The target was an NTP-PPase_u3 domain-containing protein.

Target sequence: MRELIALTIAWAAQKEILTKGTVEKQALKTLEEAGELVLAVGQNNREECIDAIGDVLITIIIQCEMQGLKLEDCLQSAYNVVSKRTGVMTNGTFIKN

Starting binder sequence: SAPFQRGISAFREAVVVGVEEGNEEMLETVAEQFKDFIRKHKDELTEEDVEEYKEQGLETSDIPEEALPAYFELFDLAKEVLNQ

Predicted complex (target, then binder):
Amino acid sequence: MRELIALTIAWAAQKEILTKGTVEKQALKTLEEAGELVLAVGQNNREECIDAIGDVLITIIIQCEMQGLKLEDCLQSAYNVVSKRTGVMTNGTFIKN
Amino acid sequence: SAPFQRGISAFREAVVVGVEEGNEEMLETVAEQFKDFIRKHKDELTEEDVEEYKEQGLETSDIPEEALPAYFELFDLAKEVLNQ
């Protein structure tokens, strides 16, 4: 994982994404790839799910780099919130108290 | 520029990770990507700029001693690209 994150960021620099892209346009790419994931799930298309999940991860890695954020810190922040959350599963969805 | 400096920092970090993980294939990939990155900015860069970026990285980053040879090699490659 550590190596793939570093390679992804170097790839984004090589492709001029980090130099010519914008924070706003990169966030729109994440929305696009998340939309493709929803479609792949609705079609039961495992190969497209793998592709879409990977594409979402790439967009998030690049977003963090563009904004000077560390991916690990963002995840840690979110986990600190959810680890204190209480709730139960209802109709396939986690309902927090 | 801040976007270009961010690119330089990405390659510095990739070299450090590649050395720390002992991943020679990764280091070869990073070197080729870095040459292409420099090539795409050739009109904006001088050898003096390359030397300044190298020195700035040494002053502002905590580069492990074991990664220094690979780090220096990147900037030697950058100067070679600029002389083509």
């Amino acid at each position: 994982m550590r190596e793939l994150i570093a390679l992804t960021i170097a790839w984004a620099a090589q492709k001029e994404i980090l130099t010519k892209g914008t924070v706003e346009k990169q966030a729109l790419k994440t929305l696009e790839e998340a939309g493709e994931l929803v479609l792949a799930v609705g079609q039961n298309n495992r190969e497209e799910c793998i592709d879409a999940i990977g594409d979402v991860l790439i967009t998030i890695i690049i977003q963090c780099e563009m904004q000077g954020l560390k991916l690990e810190d963002c995840l840690q922040s979110a986990y600190n919130v959810v680890s204190k959350r209480t709730g139960v599963m209802t109709n396939g969805t986690f309902i927090k108290n | 520029s801040a976007p270009f400096q961010r690119g330089i920092s990405a390659f510095r970090e990739a070299v450090v990770v590649g050395v720390e993980e002992g991943n020679e294939e990764m280091l070869e990939t990073v070197a080729e990507q870095f040459k292409d990155f420099i090539r795409k900015h050739k009109d904006e860069l001088t050898e003096e700029d390359v030397e300044e970026y190298k020195e700035q990285g040494l002053e502002t980053s905590d580069i492990p001693e074991e990664a220094l040879p690979a780090y220096f090699e990147l900037f030697d490659l950058a100067k070679e690209v600029l002389n083509q």

Every structure and outcome described here was computed, and none was measured.

In round 1, K40Y lowered predicted affinity relative to the starting design. Binder K40, in helix 2, had hydrogen-bonded to the backbone of target Q14 and rested against target E16, whereas tyrosine held no stable contact. The binder's F11 contact with target A13 and its D36 hydrogen bond to target Q14 also disappeared. A flexible, positively charged side chain probably suited this site better than a ring.

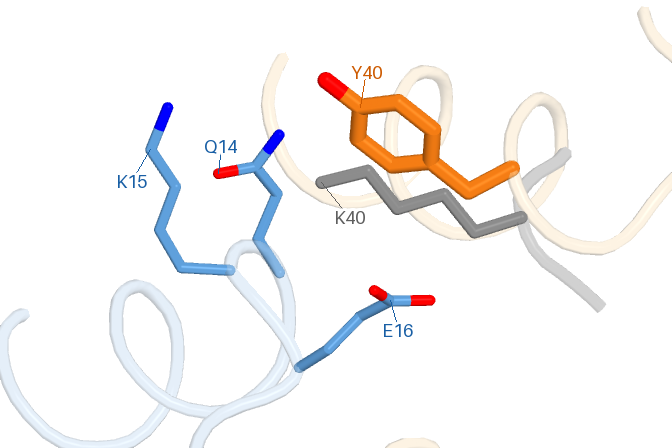
K40Y beside target Q14, K15 and E16, with the old side chain in gray, the new one in orange and target residues in blue. Only one of the repeated predictions is pictured each time, with dashes for its possible hydrogen bonds; the description keeps to bonds found in a majority of the models.

Round 2 tested N23I, which gave a large predicted loss. Binder N23, in the loop between helices 1 and 2, had packed against target E3 and formed a hydrogen bond with it. The variant could not be placed reliably on the target, possibly because isoleucine offered the carboxylate no hydrogen-bond donor.

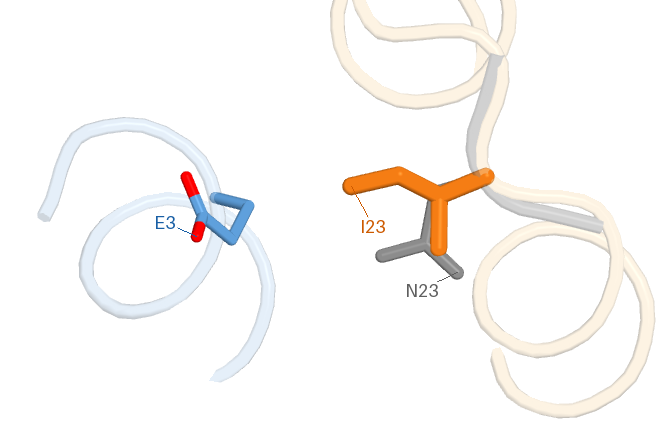
N23I near target E3.

In round 3, H41N was predicted to be beneficial, and the variant became the current lead. Binder H41, in helix 2, had only grazed target T19, and the smaller asparagine made no persistent contact with the target. The contacts did not explain the gain.

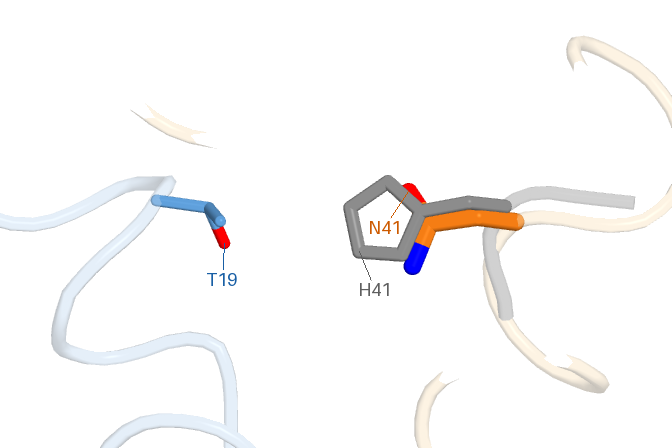
H41N near target T19.

E20L, in round 4, was far inferior to the current lead by the score. Binder E20, in helix 1, had formed a salt bridge with target R2. Leucine could not pair with that positive charge, which may explain why no dependable model of the complex emerged.

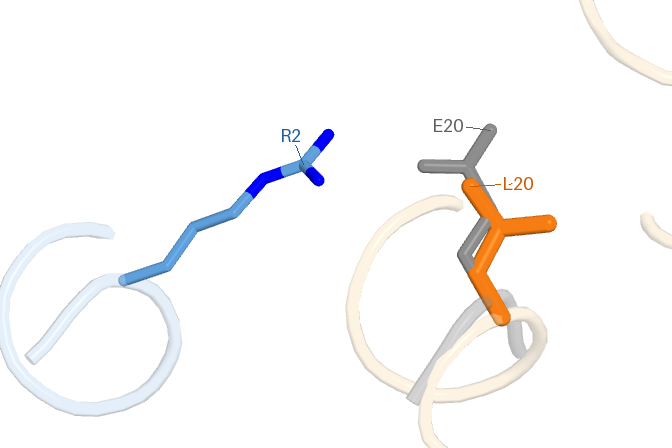
E20L near target R2.

In round 5, G7V caused predicted affinity to fall sharply. Binder G7, in helix 1, had lain at the margin of contact with target A13. With valine the binding geometry was uncertain, so the cause could only be guessed: its branched side chain may have fitted the available space poorly.

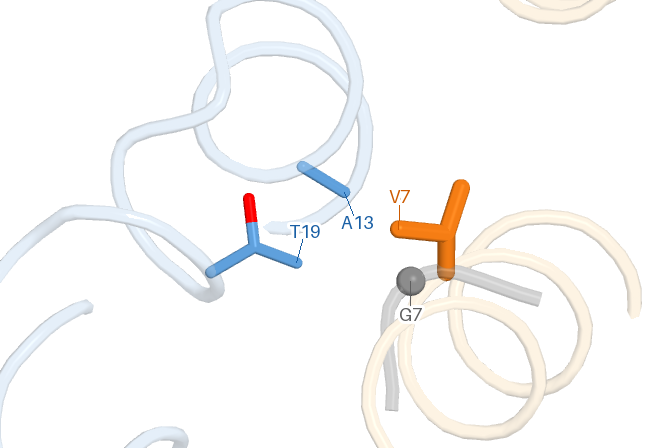
G7V beside target A13 and T19.

The change in round 6, E21N, was predicted to be strongly deleterious. Binder E21, in helix 1, had formed a salt bridge with target R2 while lying against the like-charged target E3. Asparagine removed the potential repulsion but also the ion pair, and no reliable binding mode was found. The attraction to R2 may have been the more important of the two.

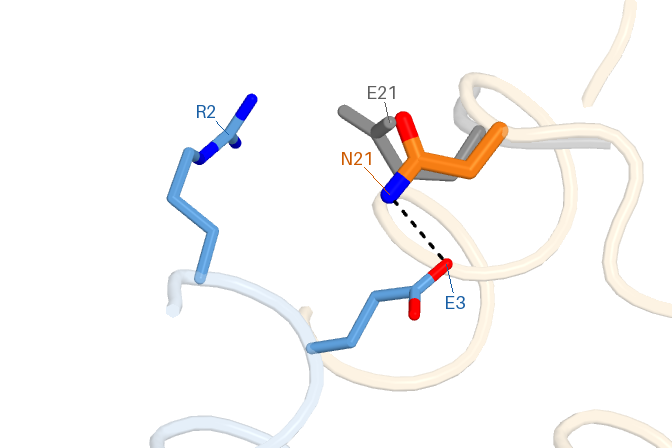
E21N beside target R2 and E3.

Round 7 introduced P3V, which was expected to reduce affinity greatly. Like the proline, valine in this N-terminal binder loop packed against target T19, but the hydrogen bond between binder D36 and target Q14 was lost. Proline's rigidity may have helped to position the binder, although the local contacts did not account for so large an effect.

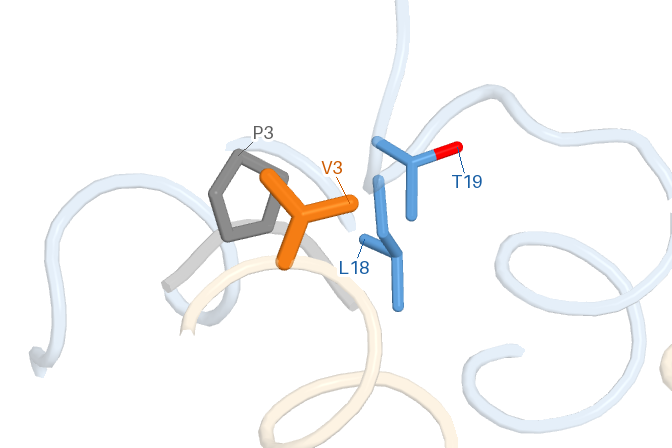
P3V beside target L18 and T19.

In round 8, D36Y produced a large predicted loss. Binder D36, in helix 2, had both packed against target Q14 and hydrogen-bonded to it; tyrosine retained only the packing. Binder F37 gained a contact with target A13, but binder F11 lost target Q14 and binder Q33 lost target A10. The bulky ring appeared to have shifted the surrounding interface as well as costing a polar interaction.

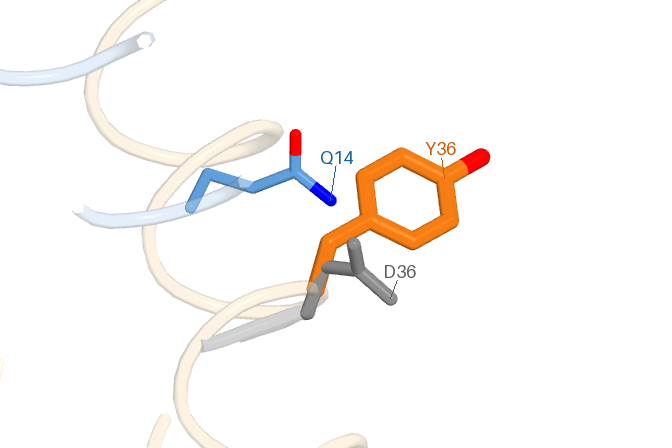
D36Y near target Q14.

With E21Q, in round 9, predicted affinity fell steeply. Glutamine kept the length of the binder's glutamate without its charge, yet the complex again could not be modelled with confidence. Together with E21N, this suggested that the position needed a negative charge to pair with target R2, despite the nearby target E3.

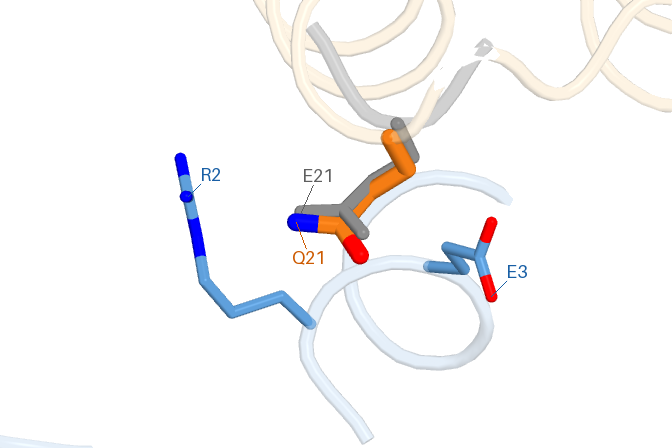
E21Q beside target R2 and E3.

In round 10, R6F scored as far inferior to the current lead. In that lead, binder R6 in helix 1 made only glancing contact with target L18, E65 and M66. Phenylalanine left the binder without a well-defined placement. Arginine's charge and hydrogen-bond donors may have mattered near the acidic E65, though such faint contacts offered little evidence.

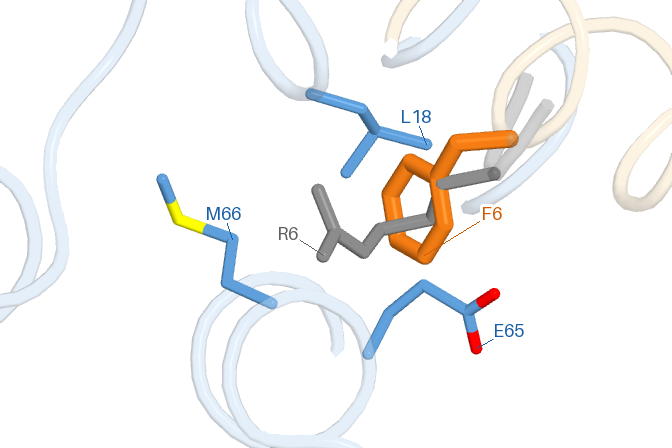
R6F beside target L18, E65 and M66.

Q33N, tested in round 11, was expected to reduce affinity substantially. Binder Q33, in helix 2, had spanned target A10 and Q14, whereas asparagine, one methylene shorter, reached only Q14. Target Q14 also lost its packing with binder F11 and its hydrogen bond with binder D36. Keeping the amide was apparently insufficient without the reach of glutamine.

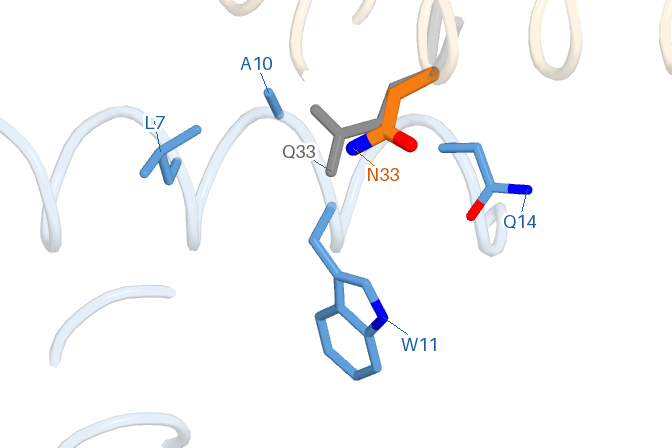
Q33N beside target L7, A10, W11 and Q14.

In round 12, F37I was predicted to be highly deleterious. Binder F37, in helix 2, had only brushed target A13, Q14 and T19, and the variant yielded no trustworthy complex. Those light contacts did not explain the loss, although the ring may have supported neighboring binder side chains.

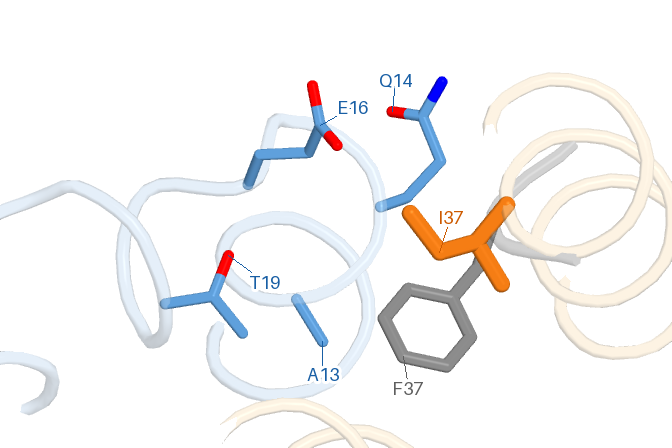
F37I beside target A13, Q14, E16 and T19.

Round 13 examined Q33V, and predicted affinity dropped markedly. No convincing arrangement replaced the one in which binder Q33 lay against target A10 and Q14. Valine, like asparagine, is shorter than glutamine, so both results were consistent with a need for length here.

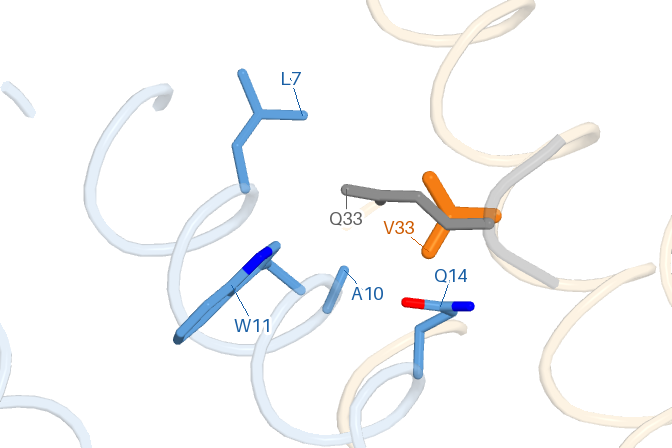
Q33V beside target L7, A10, W11 and Q14.

In round 14, G7P raised predicted affinity, and the variant, which retained H41N, became the current lead. Where glycine had scarcely reached target A13, binder P7 packed against both A13 and target T19, while binder P3 lost its contact with T19. Proline usually disrupts helices but is often tolerated near their start, as here. Its compact ring probably filled this space in a way that valine could not.

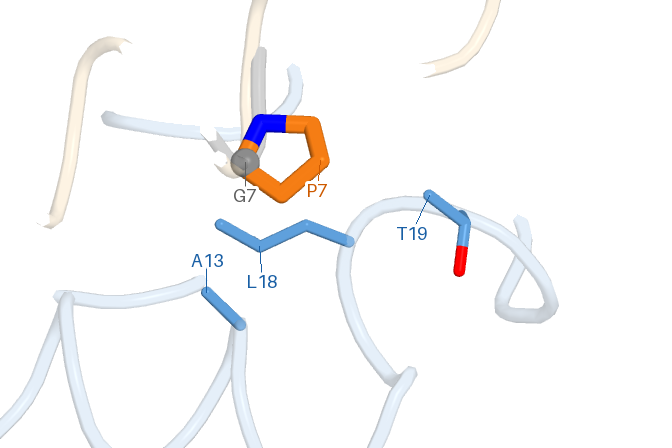
G7P beside target A13, L18 and T19.

R6L, in round 15, led to a large predicted loss. In the current lead, binder R6 packed against target E65 and donated a hydrogen bond to the backbone of target M66. Leucine contacted target L18 and E65 but could not form that bond. As with phenylalanine, a hydrophobic side chain seemed a poor substitute for arginine's long, polar one.

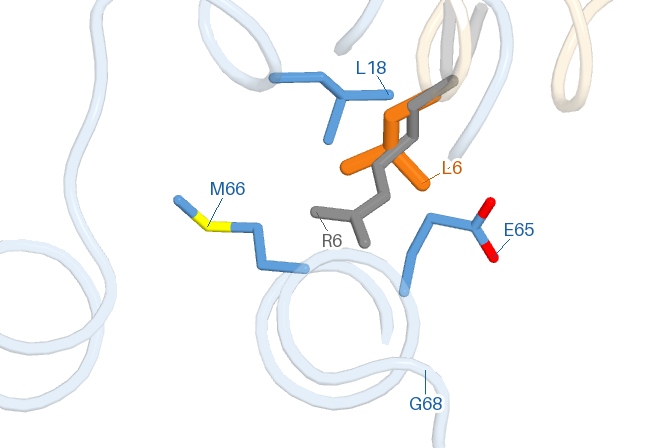
R6L beside target L18, E65, M66 and G68.

In round 16, P7L was far inferior to the current lead by the score. Binder P7 had fitted against target A13 and T19, whereas the leucine variant had no reliably predicted position on the target. With valine also disfavored, the site appeared to prefer proline's compact shape and constrained backbone to a projecting, branched side chain.

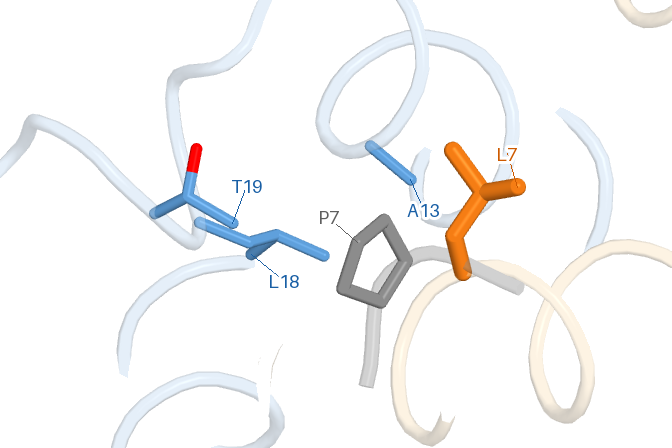
P7L beside target A13, L18 and T19.

The best design overall carried G7P+H41N. It was far superior to the starting design by the score, and its interface was predicted with confidence.

Final binder sequence: SAPFQRPISAFREAVVVGVEEGNEEMLETVAEQFKDFIRKNKDELTEEDVEEYKEQGLETSDIPEEALPAYFELFDLAKEVLNQ

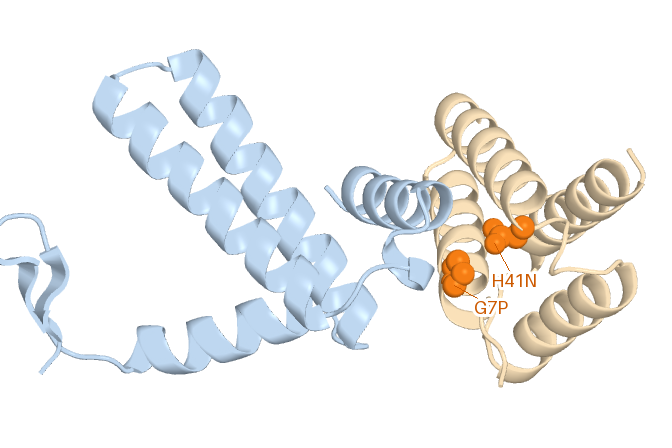
The whole final complex, with the target in pale blue, the binder in pale orange and side chains that differ from the start as orange spheres.

The predictions favored a binder that met the target's first helix with matched polar groups at both ends. At one end, acidic binder E20 and E21 paired with target R2, and binder N23 hydrogen-bonded to target E3. At the other, target Q14 was engaged by a long glutamine at binder position 33, a small hydrogen-bonding aspartate at 36 and a lysine at 40 that reached its backbone. Between them, binder A10, F11, A14, V17, M26 and T29 supplied largely nonpolar packing against a face that included target A6, L7, I9, A10 and A13; these binder positions were never varied.

The models also preferred proline at binder position 7, against target A13 and T19, and arginine at 6, by target E65 and M66. Binder P3, F37 and N41 were favored for reasons the contacts left unclear. The changes to avoid, by these predictions, were neutralizing binder E20 or E21, shortening Q33, placing valine or leucine at position 7, and exchanging polar interface side chains for hydrophobic or aromatic ones.